Designing a minibinder against ribosomal protein uS19

An arginine on a loop, offering both a positive charge and a long flank for packing, marks one end of the binding site on uS19, a small ribosomal subunit protein from a Candidatus Woesearchaeota archaeon. The binder has 86 residues and meets this target with two helices. None of these binders has been made or assayed, so all structures and binding effects are computed predictions.

Target sequence: MAKILRWYGKTDEEIKALPFKEFLNFVPSRARRTLQREMTQQQKRLMQKLSTDDRDLKTRSSNVIIVPSMLGKTIKIYNGKEYFPVEINSEMLGHYLGEFVITRKMVTHGSAGLGATKSSRAVSAK

Starting binder: HELTEEEIAALEEELADLIEFEEDLIADMAESFNNFLEAVNDFENAEEFSKEDFDDAIEDREIYQLSVESYYQVRALRILVERLLQ

That arginine is the target's Arg60, which starts out against binder residues Asp17, Phe21 and Asp24. Further along, binder carboxylates pair with the target's Arg30, Arg33 and Arg37. All replacements are in the binder, and each variant is compared with the parent sequence, the best design up to that point.

1. Replacing aspartate 24 with tyrosine, asparagine 35 with serine and glutamate 62 with aspartate is predicted to destabilize the complex greatly. The variant cannot be placed reliably. Tyrosine cannot make Asp24's salt bridges to target Arg45 and Arg60, and serine may fall short of target Arg37, which Asn35 hydrogen-bonds.

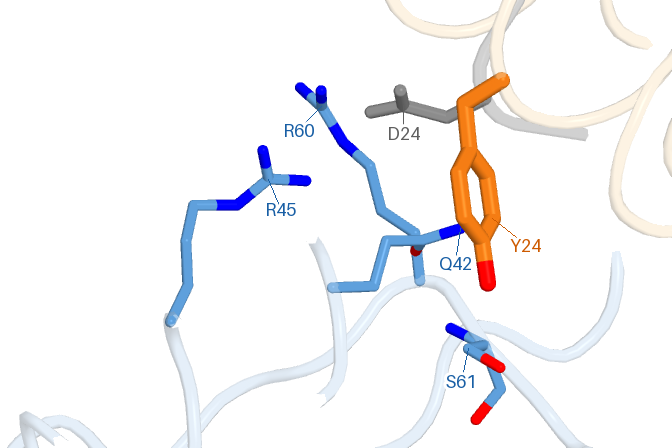
Aspartate 24 to tyrosine, overlaid on the parent pose near target Gln42, Arg45 and Arg60, with the old side chain gray, the new one orange and target residues blue. In every panel, a dashed line is a polar contact in that particular model; some don't hold up in repeat predictions, and the text doesn't count them.

2. With serine 70 changed to glutamate, the binder is predicted to bind more weakly. Its position becomes uncertain. Ser70 rests against target Tyr78 and hydrogen-bonds to the Gly80 backbone, where a longer, negative side chain probably fits poorly.

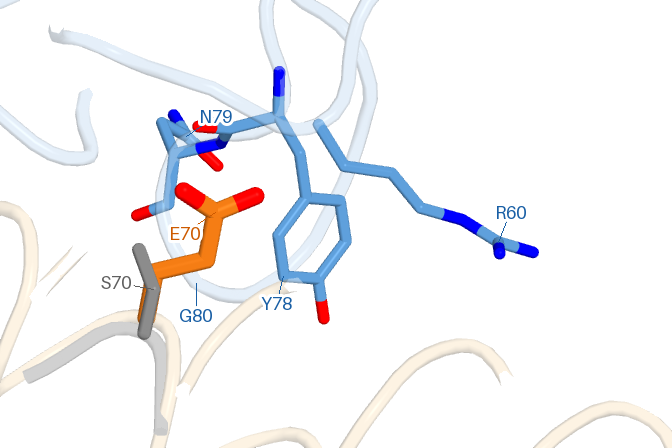
Serine 70 to glutamate, overlaid on the parent pose near target Tyr78, Asn79 and Gly80.

3. Glutamate 59 to threonine is predicted to stabilize the complex greatly. Glu59 lies close to the like-charged target Glu99, whereas neutral threonine settles against it, so relief of repulsion is the likely cause. Binder Asn35 also gains a hydrogen bond to target Asn63. This variant becomes the parent sequence.

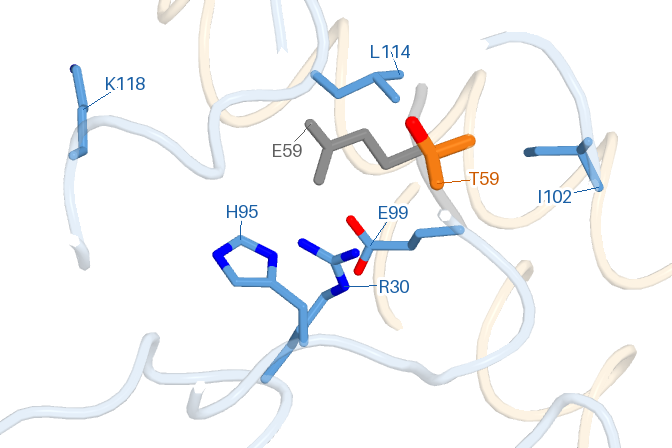
Glutamate 59 to threonine, with target Arg30, Glu99 and Ile102.

4. Arginine 61 to tyrosine leaves predicted binding about the same. Neither side chain keeps contact with the target, and the replacement is not retained.

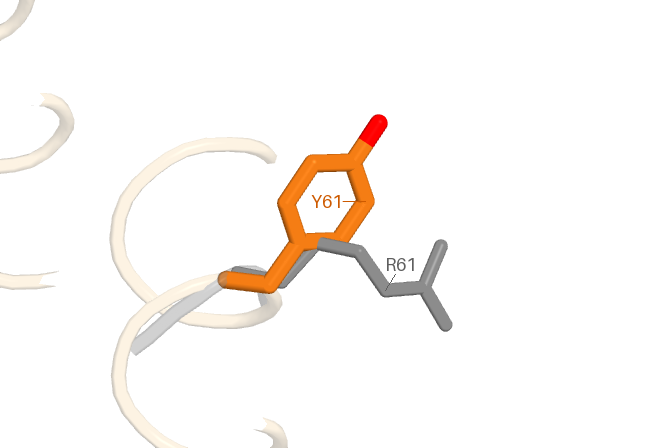
Arginine 61 to tyrosine, with no target residue near enough to draw.

5. A variant combining phenylalanine 21 to isoleucine, glutamate 38 to asparagine, threonine 59 to glutamate and serine 70 to glutamate is predicted to bind far more weakly. No dependable pose emerges. Both new glutamates are unfavorable individually, and the variant also gives up the ring against target Arg60 and Tyr78 and the charge paired with Arg33 and Arg37.

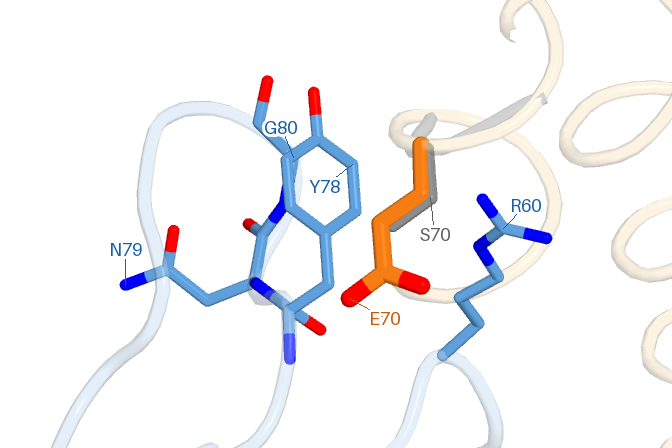
Serine 70 to glutamate, overlaid on the parent pose beside target Arg60, Tyr78 and Gly80.

6. Leucine 25 to valine, glutamate 31 to aspartate and aspartate 55 to asparagine are together predicted to destabilize the complex. Glu31 lies against target Asn63, which the shorter aspartate only grazes, and binder Asn35 loses hold of target Tyr96. Valine also gives up a faint contact with target Arg60, so lost reach may be the problem.

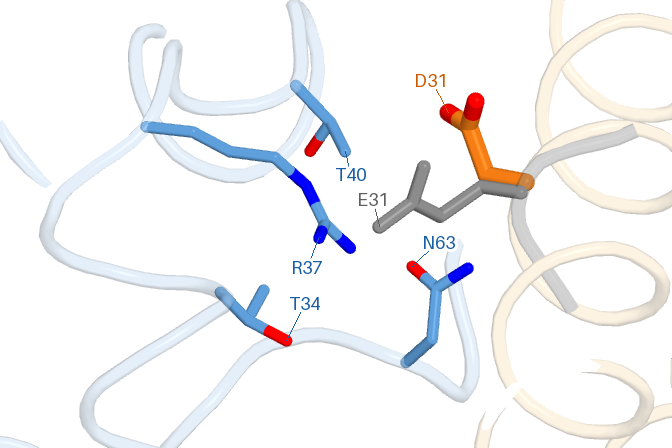
Glutamate 31 to aspartate, with target Thr40 and Asn63.

7. Given phenylalanine 21 to tyrosine, alanine 57 to valine and serine 70 to glutamine, the binder is predicted to bind much more weakly. Tyr21 keeps the old ring's contacts, and position 57 stays clear of the target. Gln70 bonds to the backbone of target Tyr78 instead of Gly80, the binder shifts, and its Asp28 loses hydrogen bonding to target Ser62.

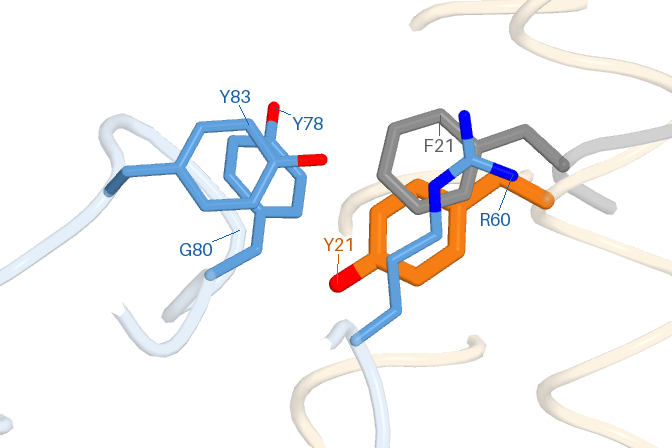
Phenylalanine 21 to tyrosine, with target Arg60 and Tyr78.

8. Glutamate 20 to aspartate, leucine 25 to arginine, glutamate 52 to alanine and glutamate 62 to arginine are jointly predicted to destabilize the complex severely. Asp20 and Arg25 both engage target Arg60, but salt bridges vanish between position 52 and target Lys118 and between binder Asp24 and target Arg45. Position 62 loosens from target Ile102. Added positive charge probably suits this basic surface badly.

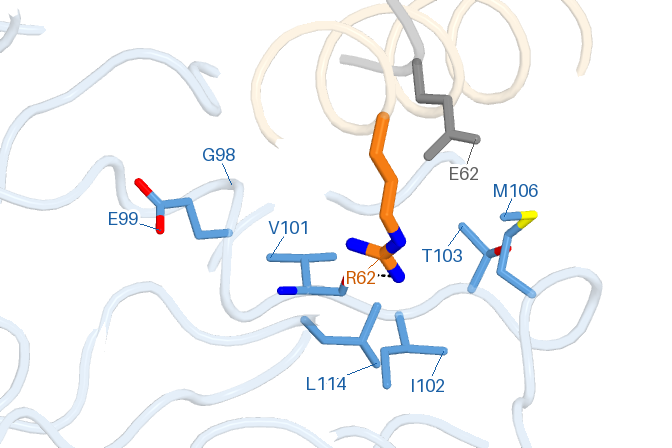
Glutamate 62 to arginine, with target Glu99, Val101 and Ile102.

9. Aspartate 55 to glutamate is predicted neither to stabilize nor to destabilize the complex appreciably. Neither acid has a lasting target partner, and the parent sequence stands.

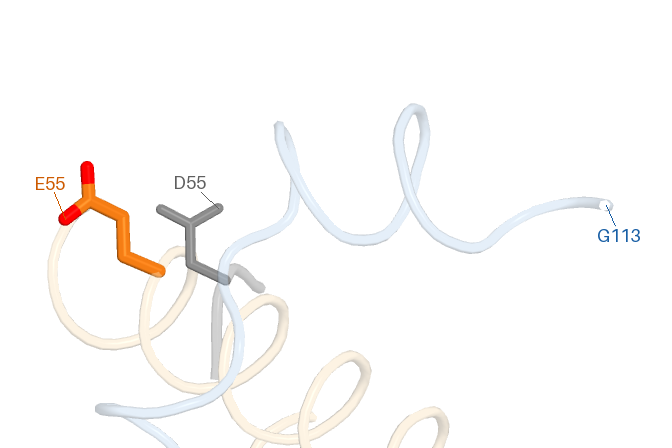
Aspartate 55 to glutamate, with target Gly113.

10. The variant with phenylalanine 21 to tryptophan, aspartate 28 to asparagine, serine 32 to histidine and threonine 59 to phenylalanine is predicted to bind far more weakly. Its pose is unresolved. Asp28 normally hydrogen-bonds to target Ser61, Ser62 and Asn63. An amide may serve less well there, and the larger rings may crowd the interface.

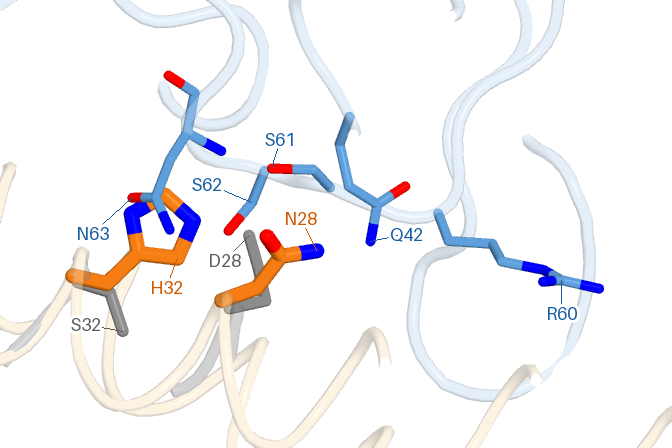
Aspartate 28 to asparagine and serine 32 to histidine, overlaid on the parent pose near target Ser61, Ser62 and Asn63.

11. Changing glutamates 20 and 52 to tryptophan, aspartate 56 to asparagine and aspartate 60 to glutamate is predicted to destabilize the complex sharply. No trustworthy structure results. In the parent sequence, both aspartates pair with target Arg30 and Glu52 pairs with target Lys118, so disrupted salt bridges are a plausible cause.

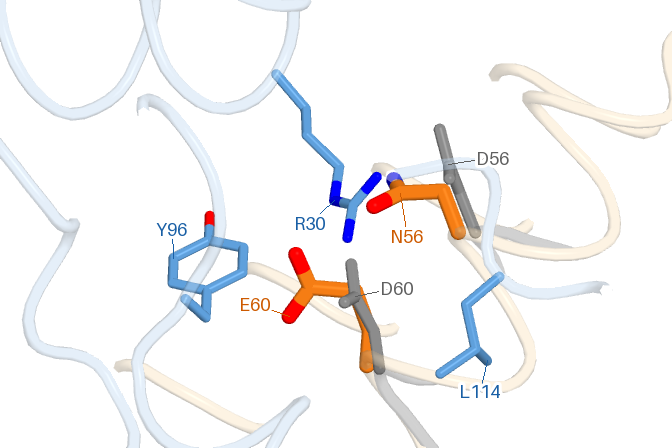
Aspartate 60 to glutamate and aspartate 56 to asparagine, overlaid on the parent pose near target Arg30 and Tyr96.

12. With glutamate 23 to alanine, asparagine 34 to arginine, serine 67 to asparagine and serine 70 to arginine, the binder is predicted to bind more tightly. The pose shifts. Arg70 leaves target Gly80, hydrogen-bonds to Ser62 and the Tyr78 backbone, and lies along Asn79; a long hydrogen-bond donor seems to suit this spot. Asn67 bonds to target Asn63, and Arg34 rests on target Arg37 despite their like charges. No replacement can be credited alone, and all enter the parent sequence.

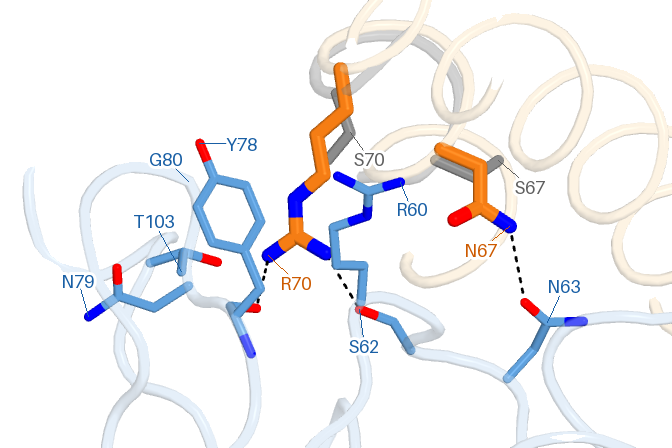
Serine 70 to arginine and serine 67 to asparagine, with the old binder overlaid on the new pose near target Ser62, Asn63, Tyr78 and Asn79.

13. Glutamate 14 to arginine, phenylalanine 21 to tyrosine and aspartate 24 to methionine are predicted, as a set, to stabilize the complex. Met24 trades salt bridges with target Arg45 and Arg60 for packing against Gln42, Arg60 and Ser61, suggesting that a flexible nonpolar chain can substitute for charge here. Tyr21 preserves the ring contacts, and Arg14 has no steady partner. All are carried forward.

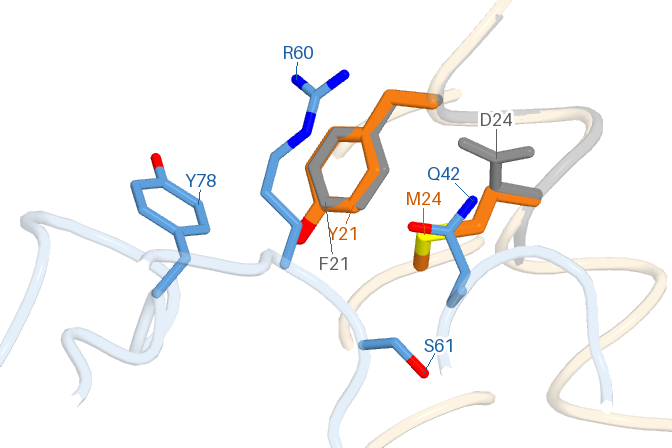
Aspartate 24 to methionine and phenylalanine 21 to tyrosine, with the old binder overlaid on the new pose near target Gln42, Arg60, Ser61 and Tyr78.

14. A variant carrying aspartate 28 to glutamate, glutamate 38 to serine, isoleucine 63 to methionine and glutamate 69 to tryptophan is predicted to bind much more weakly. Glu28 and Met63 both gain contact with target Ser62. However, Ser38 forfeits the salt bridges to target Arg33 and Arg37, and binder Arg34 and Asn35 also release Arg37, losses that probably outweigh the gains.

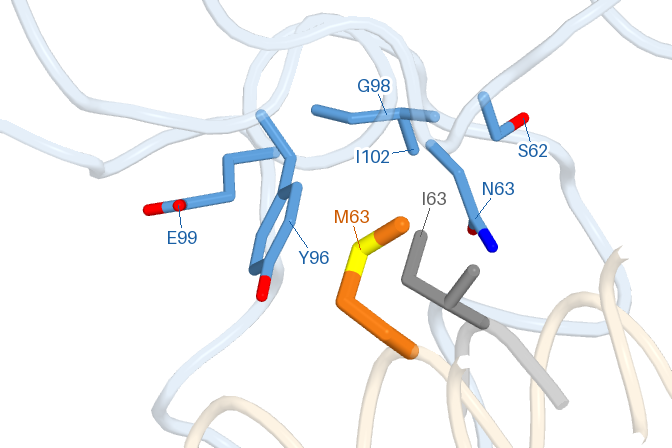
Isoleucine 63 to methionine, with target Ser62, Asn63, Tyr96 and Gly98.

15. Aspartate 17 to asparagine, tyrosine 21 to phenylalanine, methionine 24 to glutamate and arginine 70 to methionine are predicted to destabilize the complex when combined. Glu24 restores salt bridges to target Arg45 and Arg60, while Asn17 reduces its own link with Arg60 to a hydrogen bond. Met70 touches target Tyr78 and Gly80 but lacks arginine's hydrogen bonds, which may contribute.

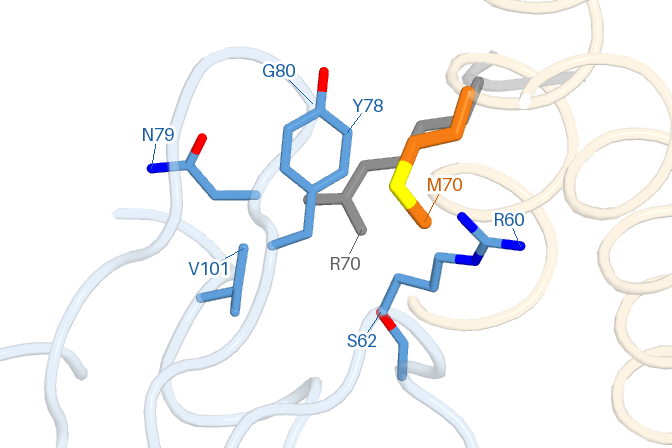
Arginine 70 to methionine, with target Ser62, Tyr78, Asn79 and Gly80.

16. After aspartate 28 to tyrosine, serine 32 to histidine and aspartate 56 to tryptophan, the binder is predicted to bind far more weakly. Its placement is doubtful. Bulky rings supplant the carboxylates that hold target Ser61 and Arg30, probably adding crowding to the loss of polar bonds.

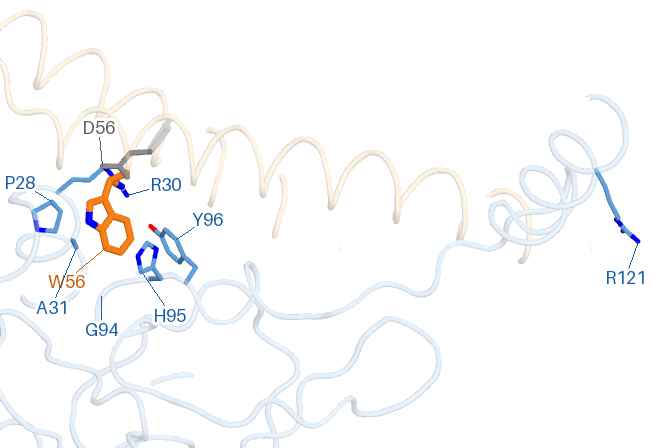
Aspartate 56 to tryptophan, overlaid on the parent pose near target Pro28, Arg30 and Tyr96.

17. Combining tyrosine 21 to arginine, methionine 24 to aspartate and arginine 70 to glutamine is predicted to destabilize the complex greatly. Arg21 brings a like charge beside target Arg60 and loses Tyr78. Asp24 pairs with target Arg45 but gives up Arg60, and Gln70 merely brushes the loop that arginine bonds to.

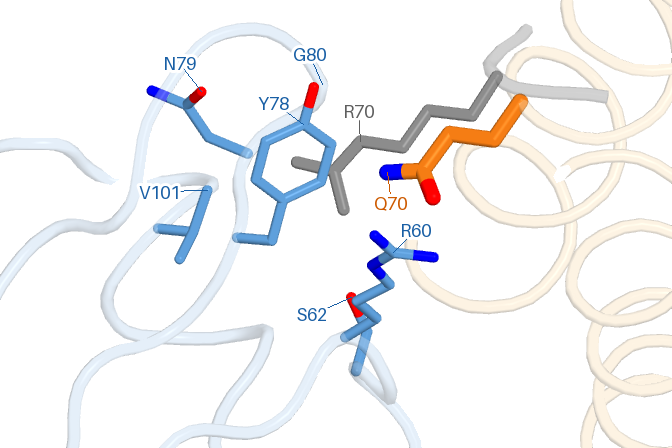
Arginine 70 to glutamine, with target Arg60, Tyr78, Asn79 and Gly80.

18. With serine 32 to asparagine, glutamate 38 to isoleucine, glutamate 52 to aspartate and glutamate 69 to methionine, the binder is predicted to bind much more weakly. It moves so that position 38, formerly paired with target Arg33 and Arg37, lies against Arg60 and Tyr78. This suggests that Glu38 helps keep the helix in register.

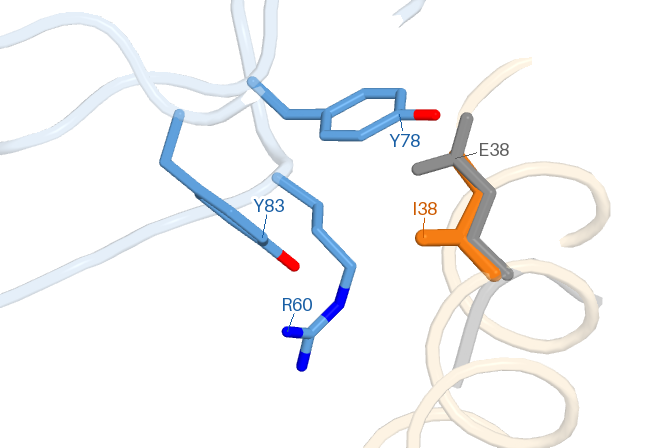
Glutamate 38 to isoleucine, with the old binder overlaid on the new pose near target Arg60, Tyr78 and Tyr83.

The best design is variant 13, which also inherits the replacements of variants 3 and 12. It has a confidently modelled interface and is predicted to bind far more tightly than the starting binder.

Final binder: HELTEEEIAALEERLADLIEYEAMLIADMAESFRNFLEAVNDFENAEEFSKEDFDDAITDREIYQLNVERYYQVRALRILVERLLQ

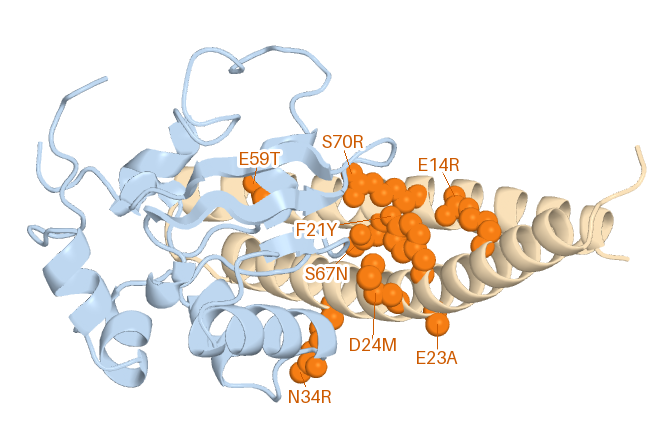
The final complex, with the target pale blue, the binder pale orange and side chains that differ from the start as orange spheres.

The predictions favor binder carboxylates facing the target's arginines: Asp17 at Arg60, Glu38 and Asp42 at Arg33, with Glu38 also reaching Arg37, and Asp56 and Asp60 at Arg30. They favor phenylalanine or tyrosine at binder position 21, against target Arg60 and Tyr78, with methionine nearby at 24. Binder Asp28, Glu31, Asn67 and Arg70 supply hydrogen bonds to the target's Ser61–Asn63 loop, and Arg70 also reaches the backbone of target Tyr78 and Asn79. Binder Asn35 and Ile63 meet target Tyr96.

The clearest preference is for neutral threonine over glutamate at binder position 59, beside target Glu99. Glutamate at 70 is also disfavored. Removing the acids at 38 or 56, placing arginine at 21 and introducing bulky rings at 24, 28 or 56 all accompany weaker predicted binding, although these warnings come from combined replacements and are less certain.